The target is UspA, a universal stress protein from Actinomycetota, part of a widespread family linked to bacterial survival under stress. The binder is a small designed protein of 80 residues. Every structure and every effect on binding described here is computed from models, and none has been tested in the laboratory.

Target sequence: MGAIAVGVDGSDRSVPALEWAAKEAAAHGHVLRVYTAWSIPVTALSPGGMPAPYPIDELESDGRAAQDAVIAKAEMPADLVIEHHVVEGGPRAVLLDAAKTADLLVIGSRGHGGFAGLLLGSVGNQITGHTNCPVVVVPTAHH

Starting binder sequence: NEEEEEEEESVEDLKRLLESRGASLVGTTSEKDFPSKNPYAYRILNSDKSSPLLLVILPSSGRFIIIDRESGNIFLYQRQ

Co-folded model of the target and the binder:
Amino acid sequence: MGAIAVGVDGSDRSVPALEWAAKEAAAHGHVLRVYTAWSIPVTALSPGGMPAPYPIDELESDGRAAQDAVIAKAEMPADLVIEHHVVEGGPRAVLLDAAKTADLLVIGSRGHGGFAGLLLGSVGNQITGHTNCPVVVVPTAHH
Amino acid sequence: NEEEEEEEESVEDLKRLLESRGASLVGTTSEKDFPSKNPYAYRILNSDKSSPLLLVILPSSGRFIIIDRESGNIFLYQRQ
């Protein structure tokens, strides 16, 4: 069974990419791996490291809730096998890692954190030189 | 104010993005001609057509493909 990875950032702008990836996965009998990255805000990581009272478990839980909310809004094929991946890290690093084990990576062009912009805005050809996995970018549409 | 932002992306937005990354337009074709050139793009062209605009990145060849279903045009870009 092959795998399609899709990046979801918790905004409604992720729904078109998720729906596209879900339909493609169902059409090919692939598992759909849904990735959401979460990280500690840069301001919380000022010199001295992570603040002790920062609610890390709330960040991870918020990430999963955001992913679940986008999935709930999406039209999902009935027999789809879905894996939920809520991963600490920058969105670029999470998606590059996801691409290593997937047959296809699907992302939105503009979303929370700008996944497509991060992948395409990197200096040099990091995505194009570091993975053989094709990437489909699904732009946001109005309706 | 430049931050308006429930934005819809256009073909021109994607072209600007690719050009800003150092990719150059190397060809324009149509959906009917394209399937014979690239097996991954062929599968994507035959996938769900509810998405009127797609960008396909083929990392191993440094190629980028904009599929505009509204016009029927396919724009081919190459990383230089």
């Amino acid at each position: 069974m092959g795998a399609i990875a899709v990046g979801v950032d918790g905004s409604d702008r992720s729904v078109p990419a998720l729906e596209w990836a879900a339909k493609e996965a169902a059409a090919h009998g692939h598992v759909l791996r849904v990735y959401t990255a979460w990280s500690i805000p840069v301001t919380a990581l000022s010199p001295g490291g992570m603040p002790a009272p920062y609610p890390i478990d709330e960040l991870e839980s918020d990430g999963r809730a955001a992913q679940d909310a986008v999935i709930a809004k999406a039209e999902m094929p009935a027999d789809l096998v879905i894996e939920h991946h809520v991963v600490e890290g920058g969105p670029r690093a999470v998606l590059l890692d996801a691409a290593k084990t997937a047959d296809l990576l699907v992302i939105g062009s503009r979303g929370h954190g700008g996944f497509a912009g991060l992948l395409l805005g990197s200096v040099g050809n990091q995505i194009t030189g570091h993975t053989n996995c094709p990437v489909v970018v699904v732009p946001t549409a109005h309706h | 104010n430049e931050e308006e932002e429930e934005e819809e992306e256009s073909v021109e937005d994607l072209k600007r993005l690719l050009e800003s990354r150092g990719a150059s337009l190397v060809g324009t074709t149509s959906e009917k001609d394209f399937p014979s050139k690239n097996p991954y793009a062929y599968r994507i062209l035959n996938s769900d057509k509810s998405s009127p605009l797609l960008l396909v990145i083929l990392p191993s060849s440094g190629r980028f493909i904009i599929i505009d279903r509204e016009s029927g045009n396919i724009f081919l870009y190459q990383r230089q």

The site on the target combines a greasy strand, Val135 to Val138, with the loop residues Pro134 and Pro139 at its ends. On one side lie Trp20, Lys23, Glu24 and His28 from a helix; on another, Leu120 and its neighbors. Arg110 adds positive charge nearby. The binder's strand 2 (Leu53 to Leu58) runs alongside the target strand, with backbone hydrogen bonds from Leu55 to Val137 and from Ile57 to Val135. Its helix 1 lies near Arg110 and Leu120, and its helix 2 near Trp20 and Glu24.

Each mutant below is built on the template, the best design so far, and replaces it only if binding is predicted to improve.

The first mutant carries L17F/Y40H/L53Q/L58V, touching both helices and strand 2. Computed binding goes down sharply. In the template, Leu53 rests on the target's Pro139, while Tyr40 and Leu58 both cover Pro134. Gln53 and His40 keep only faint contact, and Val58 has none that lasts. Phe17 still reaches Leu120 and adds Gly121. Polar Gln is probably a poor match for the greasy patch at Pro139.

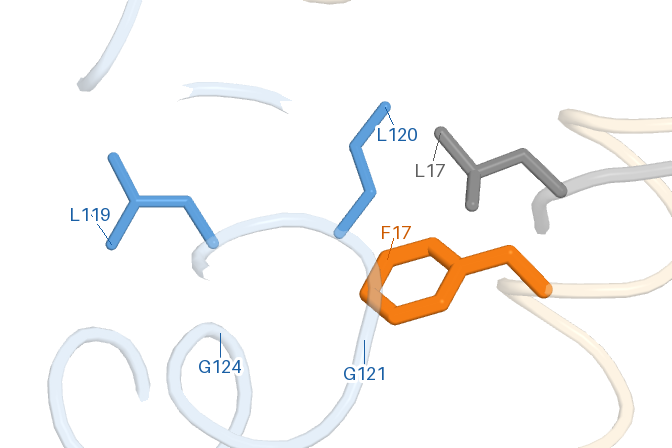
L17F beside the target's Leu120 and Gly121, with the old side chain in gray, the new one in orange and target residues in blue. Throughout, dashed lines are the polar contacts of just the one model drawn; the text follows the consensus of the predictions, so the two can differ.

Next comes E9D/D48Q/L58A, in helix 1, a loop and strand 2. This mutant is expected to be a weaker binder. Asp9 keeps its salt bridge with Arg110 and its hydrogen bond to Ser109. Gln48 still lies on Lys23 and gains a hydrogen bond to the backbone of Trp20, but the salt bridge from Asp48 to Lys23 is gone. Ala58 loses Pro134, likely because it is so small.

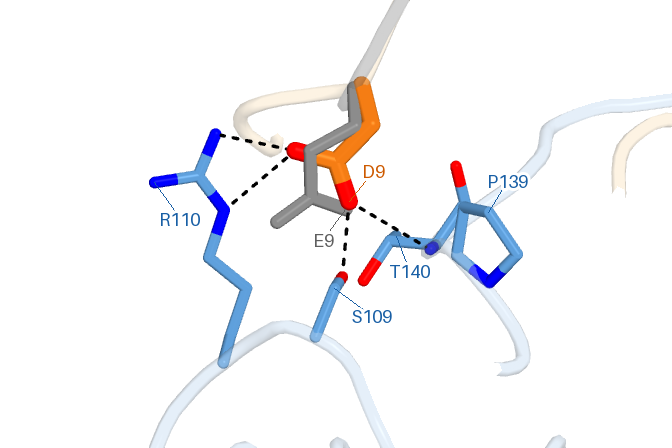
E9D near the target's Ser109, Arg110, Pro139 and Thr140.

The third mutant has E8V/E9N in helix 1 and I44F in helix 2. Predicted binding is essentially unchanged. Asn9 gives up Glu9's salt bridge with Arg110 and moves to His142, while Val8 leaves His142 for Ser109. Phe44 stays on Trp20 and Val136 and also reaches Leu104. That wider greasy contact may offset the lost charge pairing.

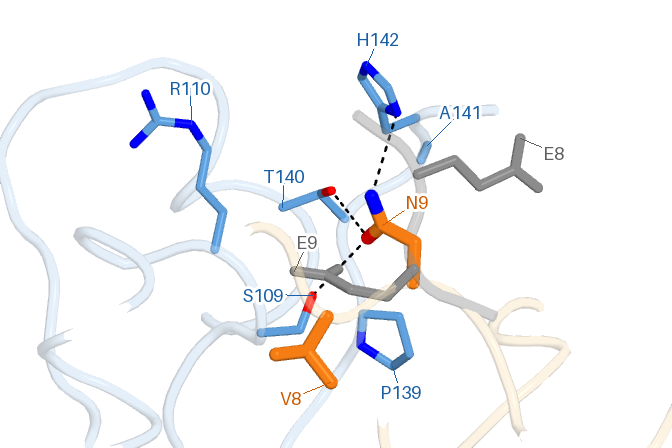
E8V and E9N near the target's Ser109, Arg110 and His142.

Another mutant combines E7D/E9R/L14A in helix 1 with L55F in strand 2. The combination is predicted to be harmful. Asp7 retains the salt bridge with Arg110, and Phe55 keeps its backbone pairing with Val137 while spreading onto Phe115 and Pro139. Arg9, however, replaces an attractive partner for Arg110 with a like charge, a plausible source of the loss. Ala14 gives up a contact that was already faint.

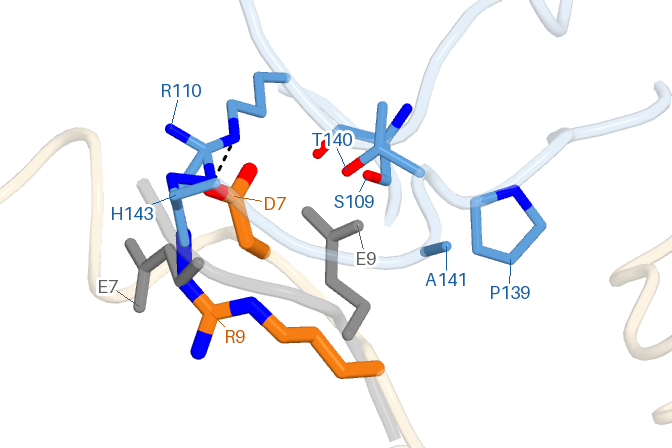
E7D and E9R around the target's Arg110.

In L14M/L17F/L54H/L58W, two mutations fall in helix 1 and two in strand 2. The modelled interaction gets much weaker. Leu54 normally covers Trp20 and Val138; His54 hydrogen-bonds to Trp20 but drops Val138, perhaps because a polar ring suits that valine less well. Phe17 shifts from Leu120 to Leu119, and Trp58 still sits on Pro134. Asp48, though unchanged, loses its packing on Lys23.

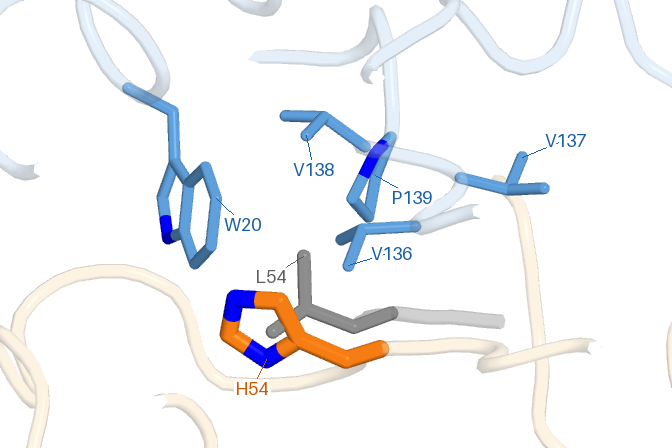
L54H near the target's Trp20 and Val138.

L17V/R43V/P59M/R79Q spreads its mutations over both helices, a loop and strand 4. Predicted binding is greatly reduced. The model doesn't settle on a clear placement, so the new contacts can't be read. In the template, Arg43 forms a salt bridge with Glu24 and a hydrogen bond to His28, and Arg79 hydrogen-bonds to Asn125. Val43 has no charge to offer Glu24, which may contribute.

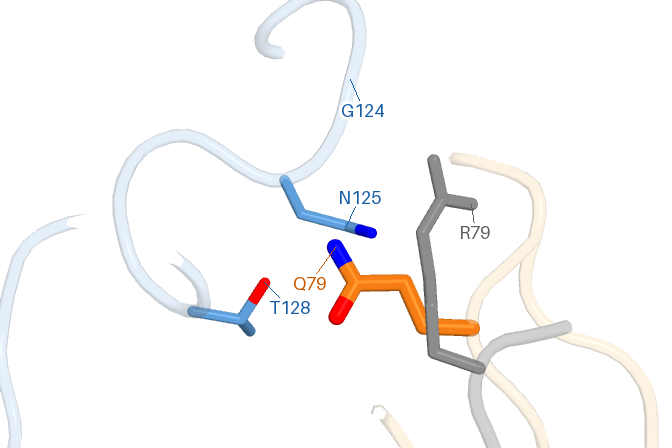
R79Q near the target's Asn125, with the mutant laid onto the earlier design's pose.

The following mutant, E8Q/L53E/I57L, changes helix 1 and two positions in strand 2. It is expected to be a far weaker binder. Glu53 only grazes Val137 and Pro139, plausibly because a charged group fits poorly against such greasy surroundings. Leu57 keeps its backbone bond to Val135 but leaves Leu120. Gln8 moves from His142 to Ala141, and the unchanged Glu9 loses its salt bridge with Arg110.

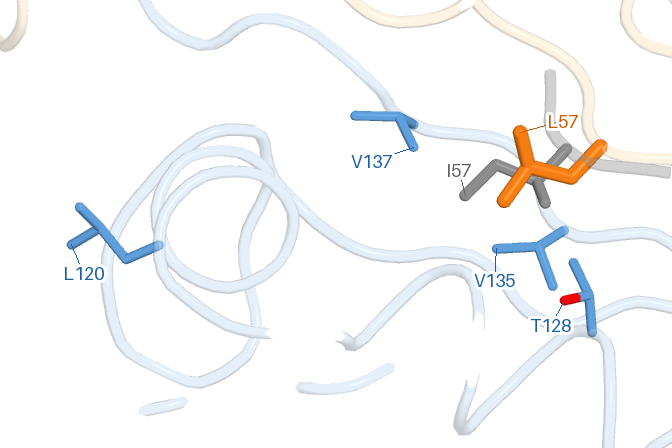
I57L near the target's Leu120 and Val135.

E7D/E8D/L55K pairs two shortened acids in helix 1 with a lysine in the middle of strand 2. The set is predicted to be very harmful. Again no clear placement emerges, leaving only the template's contacts as a guide: Glu7 with Arg110, Glu8 with His142, and Leu55 against Val137. A positive charge beside Val137 is a likely problem, though the mutant doesn't isolate it.

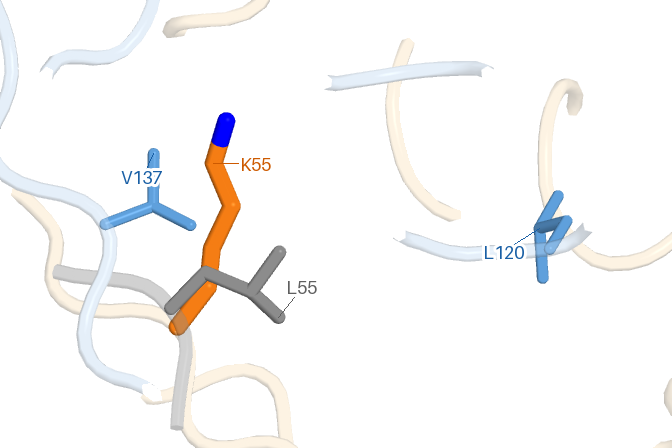
L55K near the target's Leu120 and Val137.

With E7R/I44L/L53V/R79Y, the mutations reach helix 1, helix 2, strand 2 and strand 4. Computed binding goes down. Leu44 and Val53 keep their predecessors' contacts, and Tyr79 swaps Asn125 for a hydrogen bond to the backbone of Gly121. Arg7 holds nothing steadily, as might be expected of a positive side chain placed near Arg110. Leu54 also loses Val138.

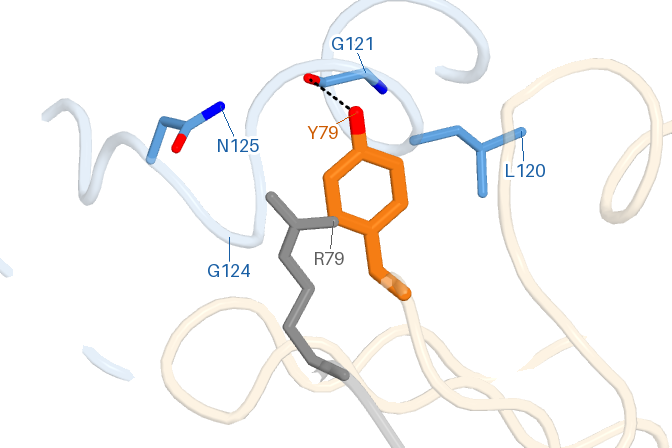
R79Y near the target's Gly121 and Asn125.

E8Q/S51L/L54W/V56M mostly enlarges greasy side chains in and just before strand 2. The result is predicted to be harmless, with binding about the same. Trp54 keeps Trp20 and Val138 and adds Val136 and Pro139, while Leu51 gains Pro139 and Ala141. But the binder shifts in the model, and Glu9 loses Ser109, Arg110 and Pro139. The greasy gains may roughly balance those losses.

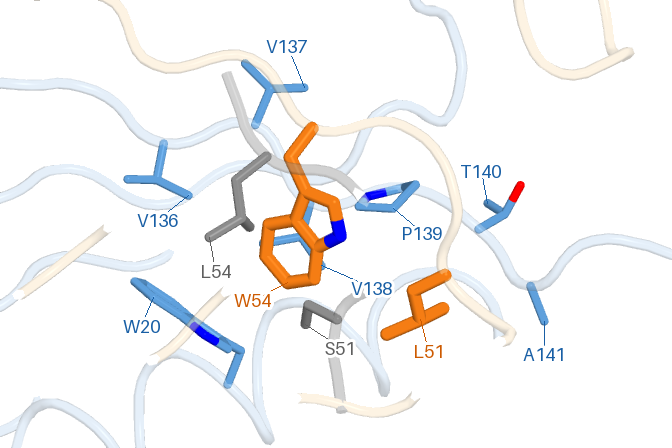
S51L and L54W near the target's Trp20, Val138, Pro139 and Ala141.

In E6Q/L17R/L55I, helix 1 changes twice and strand 2 once. Predicted binding is reduced. The contacts explain little of this: Arg17 still lies on Leu120, and Ile55 keeps both its packing and its backbone pairing with Val137. Glu9 loses its hydrogen bond to the backbone of Thr140. A charged arginine may simply suit Leu120 less well than leucine does.

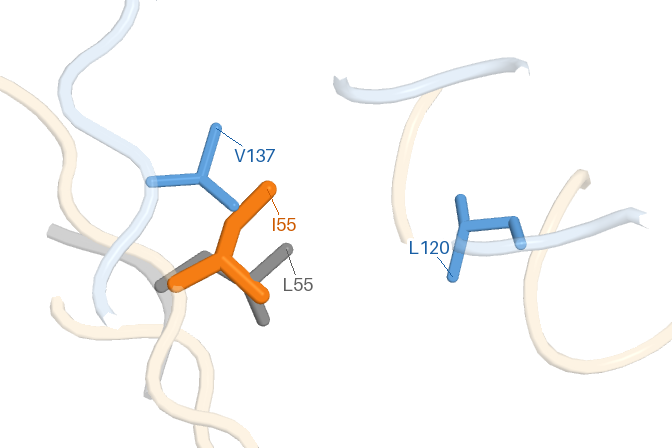
L55I near the target's Val137.

E7D/S51E/L54K/V56T puts charged or polar groups around strand 2, along with a shorter acid in helix 1. The modelled interaction gets much weaker, and the binder finds no clear placement. Leu54 had been covering Trp20 and Val138, where a charged lysine is probably unwelcome. Ser51 and Val56 had made only slight contacts, so their share in the loss is unclear.

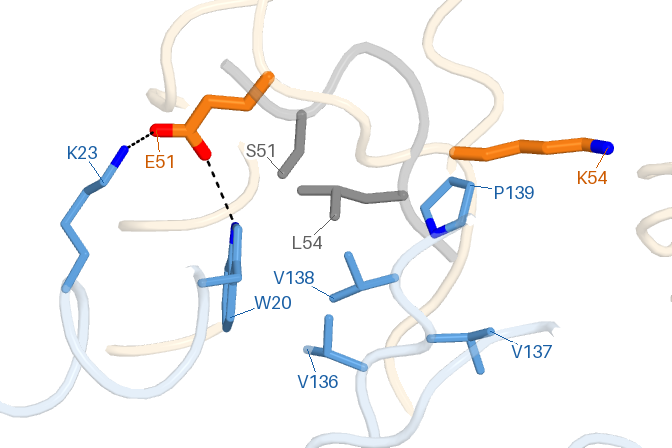
S51E and L54K near the target's Trp20 and Val138.

S10I/Y40L/F75Y alters one residue in each helix and one in strand 4. This mutant is expected to be a stronger binder and becomes the template, carrying all three mutations forward. Ile10 packs against Pro139, which Ser10 didn't reach, and greasy contact there may help. Leu40 still covers Pro134, and Tyr75, like Phe75, has no steady contact. Glu9 loses Ser109, Arg110 and Pro139, yet the prediction improves.

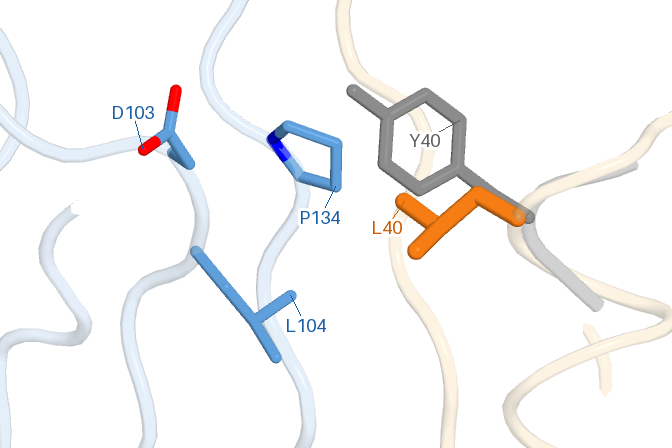
Y40L near the target's Leu104 and Pro134.

On this new template, D13E/R43H/S50I changes helix 1, helix 2 and a loop. Binding is predicted to drop sharply. His43 still touches and hydrogen-bonds to His28 but loses the salt bridge with Glu24, a likely cost. Glu13 gives up Asp13's contact with His112, and Ile50 makes only light contact with Glu19 and Lys23.

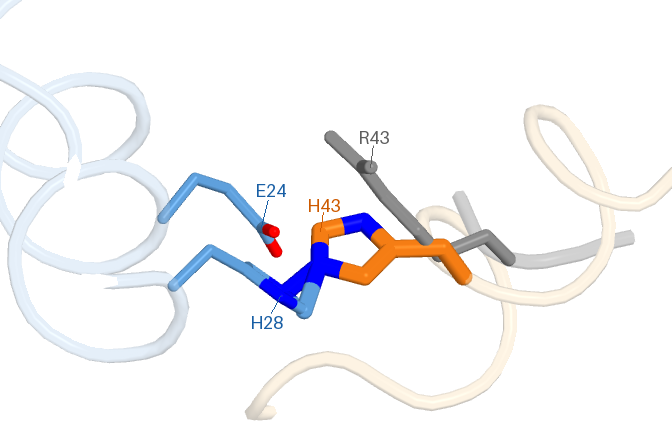
R43H near the target's Glu24 and His28.

D13E/L14F/L17M/S60K places three mutations in helix 1 and one in a loop. Together they are predicted to be helpful, and all four join the template. Glu13 now forms a salt bridge with Arg110. Phe14 covers Ser109, Val137 and Pro139, where Leu14 had barely brushed Pro139; its larger greasy surface may matter. Met17 holds Leu120 but leaves Gly117, and Lys60 stays on Asn132. No single mutation can claim the gain.

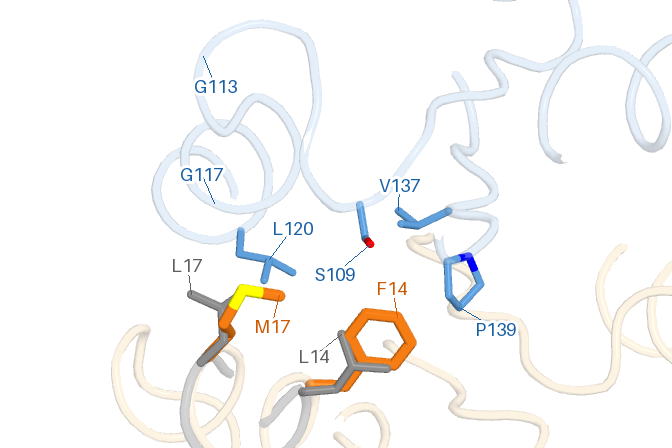
L14F and L17M near the target's Val137, Pro139 and Leu120.

I10F/R43H/L54A touches both helices and strand 2. Computed binding falls steeply. Ala54 loses Trp20 and Val138, probably for want of size. Phe10 only skims Ser109, Arg110 and Thr140, and the neighboring Phe14 loses all its listed contacts. His43 does reach both Glu24 and His28 here, so contacts alone don't show whether it is at fault.

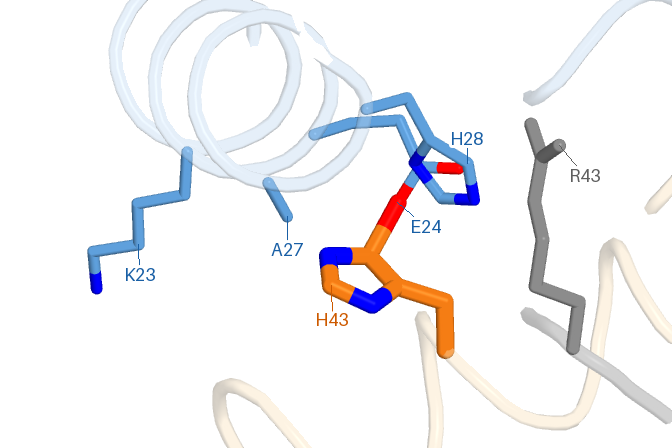
R43H near the target's Glu24 and His28.

Finally, L40M/I44V/P59S trims or swaps side chains in helix 2 and the loop after strand 2. It is predicted to be harmful. Met40 keeps Pro134 and adds Leu104, while Val44 keeps Trp20 and Val136. Ser59 trades greasy packing on Cys133 for a hydrogen bond to Thr131, perhaps a poor exchange. Phe64 also loses Val123.

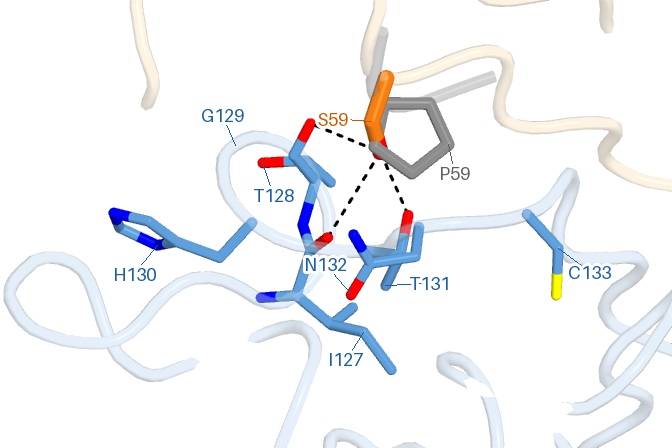
P59S near the target's Thr131 and Cys133.

The best design overall is therefore the starting binder plus S10I/Y40L/F75Y and D13E/L14F/L17M/S60K. It is predicted to bind far more strongly than the start.

Final binder sequence: NEEEEEEEEIVEEFKRMLESRGASLVGTTSEKDFPSKNPLAYRILNSDKSSPLLLVILPKSGRFIIIDRESGNIYLYQRQ

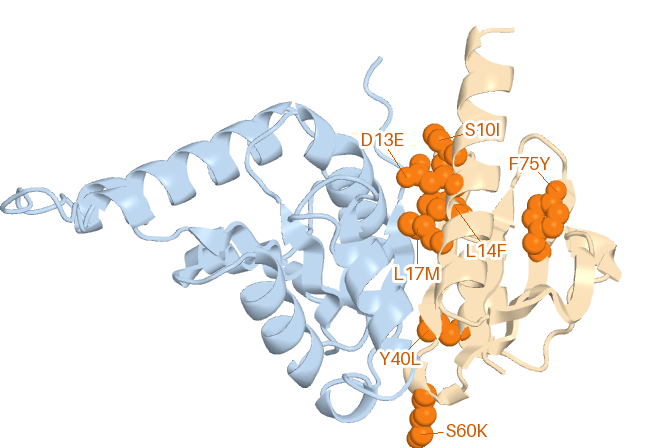
The whole final complex, with the target in pale blue, the binder in pale orange and the side chains that differ from the start as orange spheres.

For this target, the predictions favor a greasy binder strand beside Val135 to Val138. Position 54 needs bulk against Trp20 and Val138: leucine serves, and tryptophan appears in a neutral set, while alanine, histidine and lysine all appear in much weaker ones. Leucine is also the best choice seen at 53, 55 and 58, as is isoleucine at 57, though their replacements always came in company. Charge at 53 or 55 looks especially risky.

In helix 1, the favored set is Ile10, Glu13, Phe14 and Met17, which together serve Pro139, Arg110, Val137 and Leu120. Glu13 is less certain, since it also appears in a much weaker mutant. A negative charge near Arg110 makes sense and a positive one doesn't, but Glu9's own contacts seem dispensable.

In helix 2, leucine at 40 suits Pro134, and isoleucine or perhaps phenylalanine at 44 suits Trp20. Arginine at 43 is worth keeping for Glu24 and His28, because every mutant that replaces it is predicted to be far weaker. Asp48 likewise pairs well with Lys23, and Pro59 is best left alone. Many of these lessons rest on combined mutations, so they are leanings, not rules.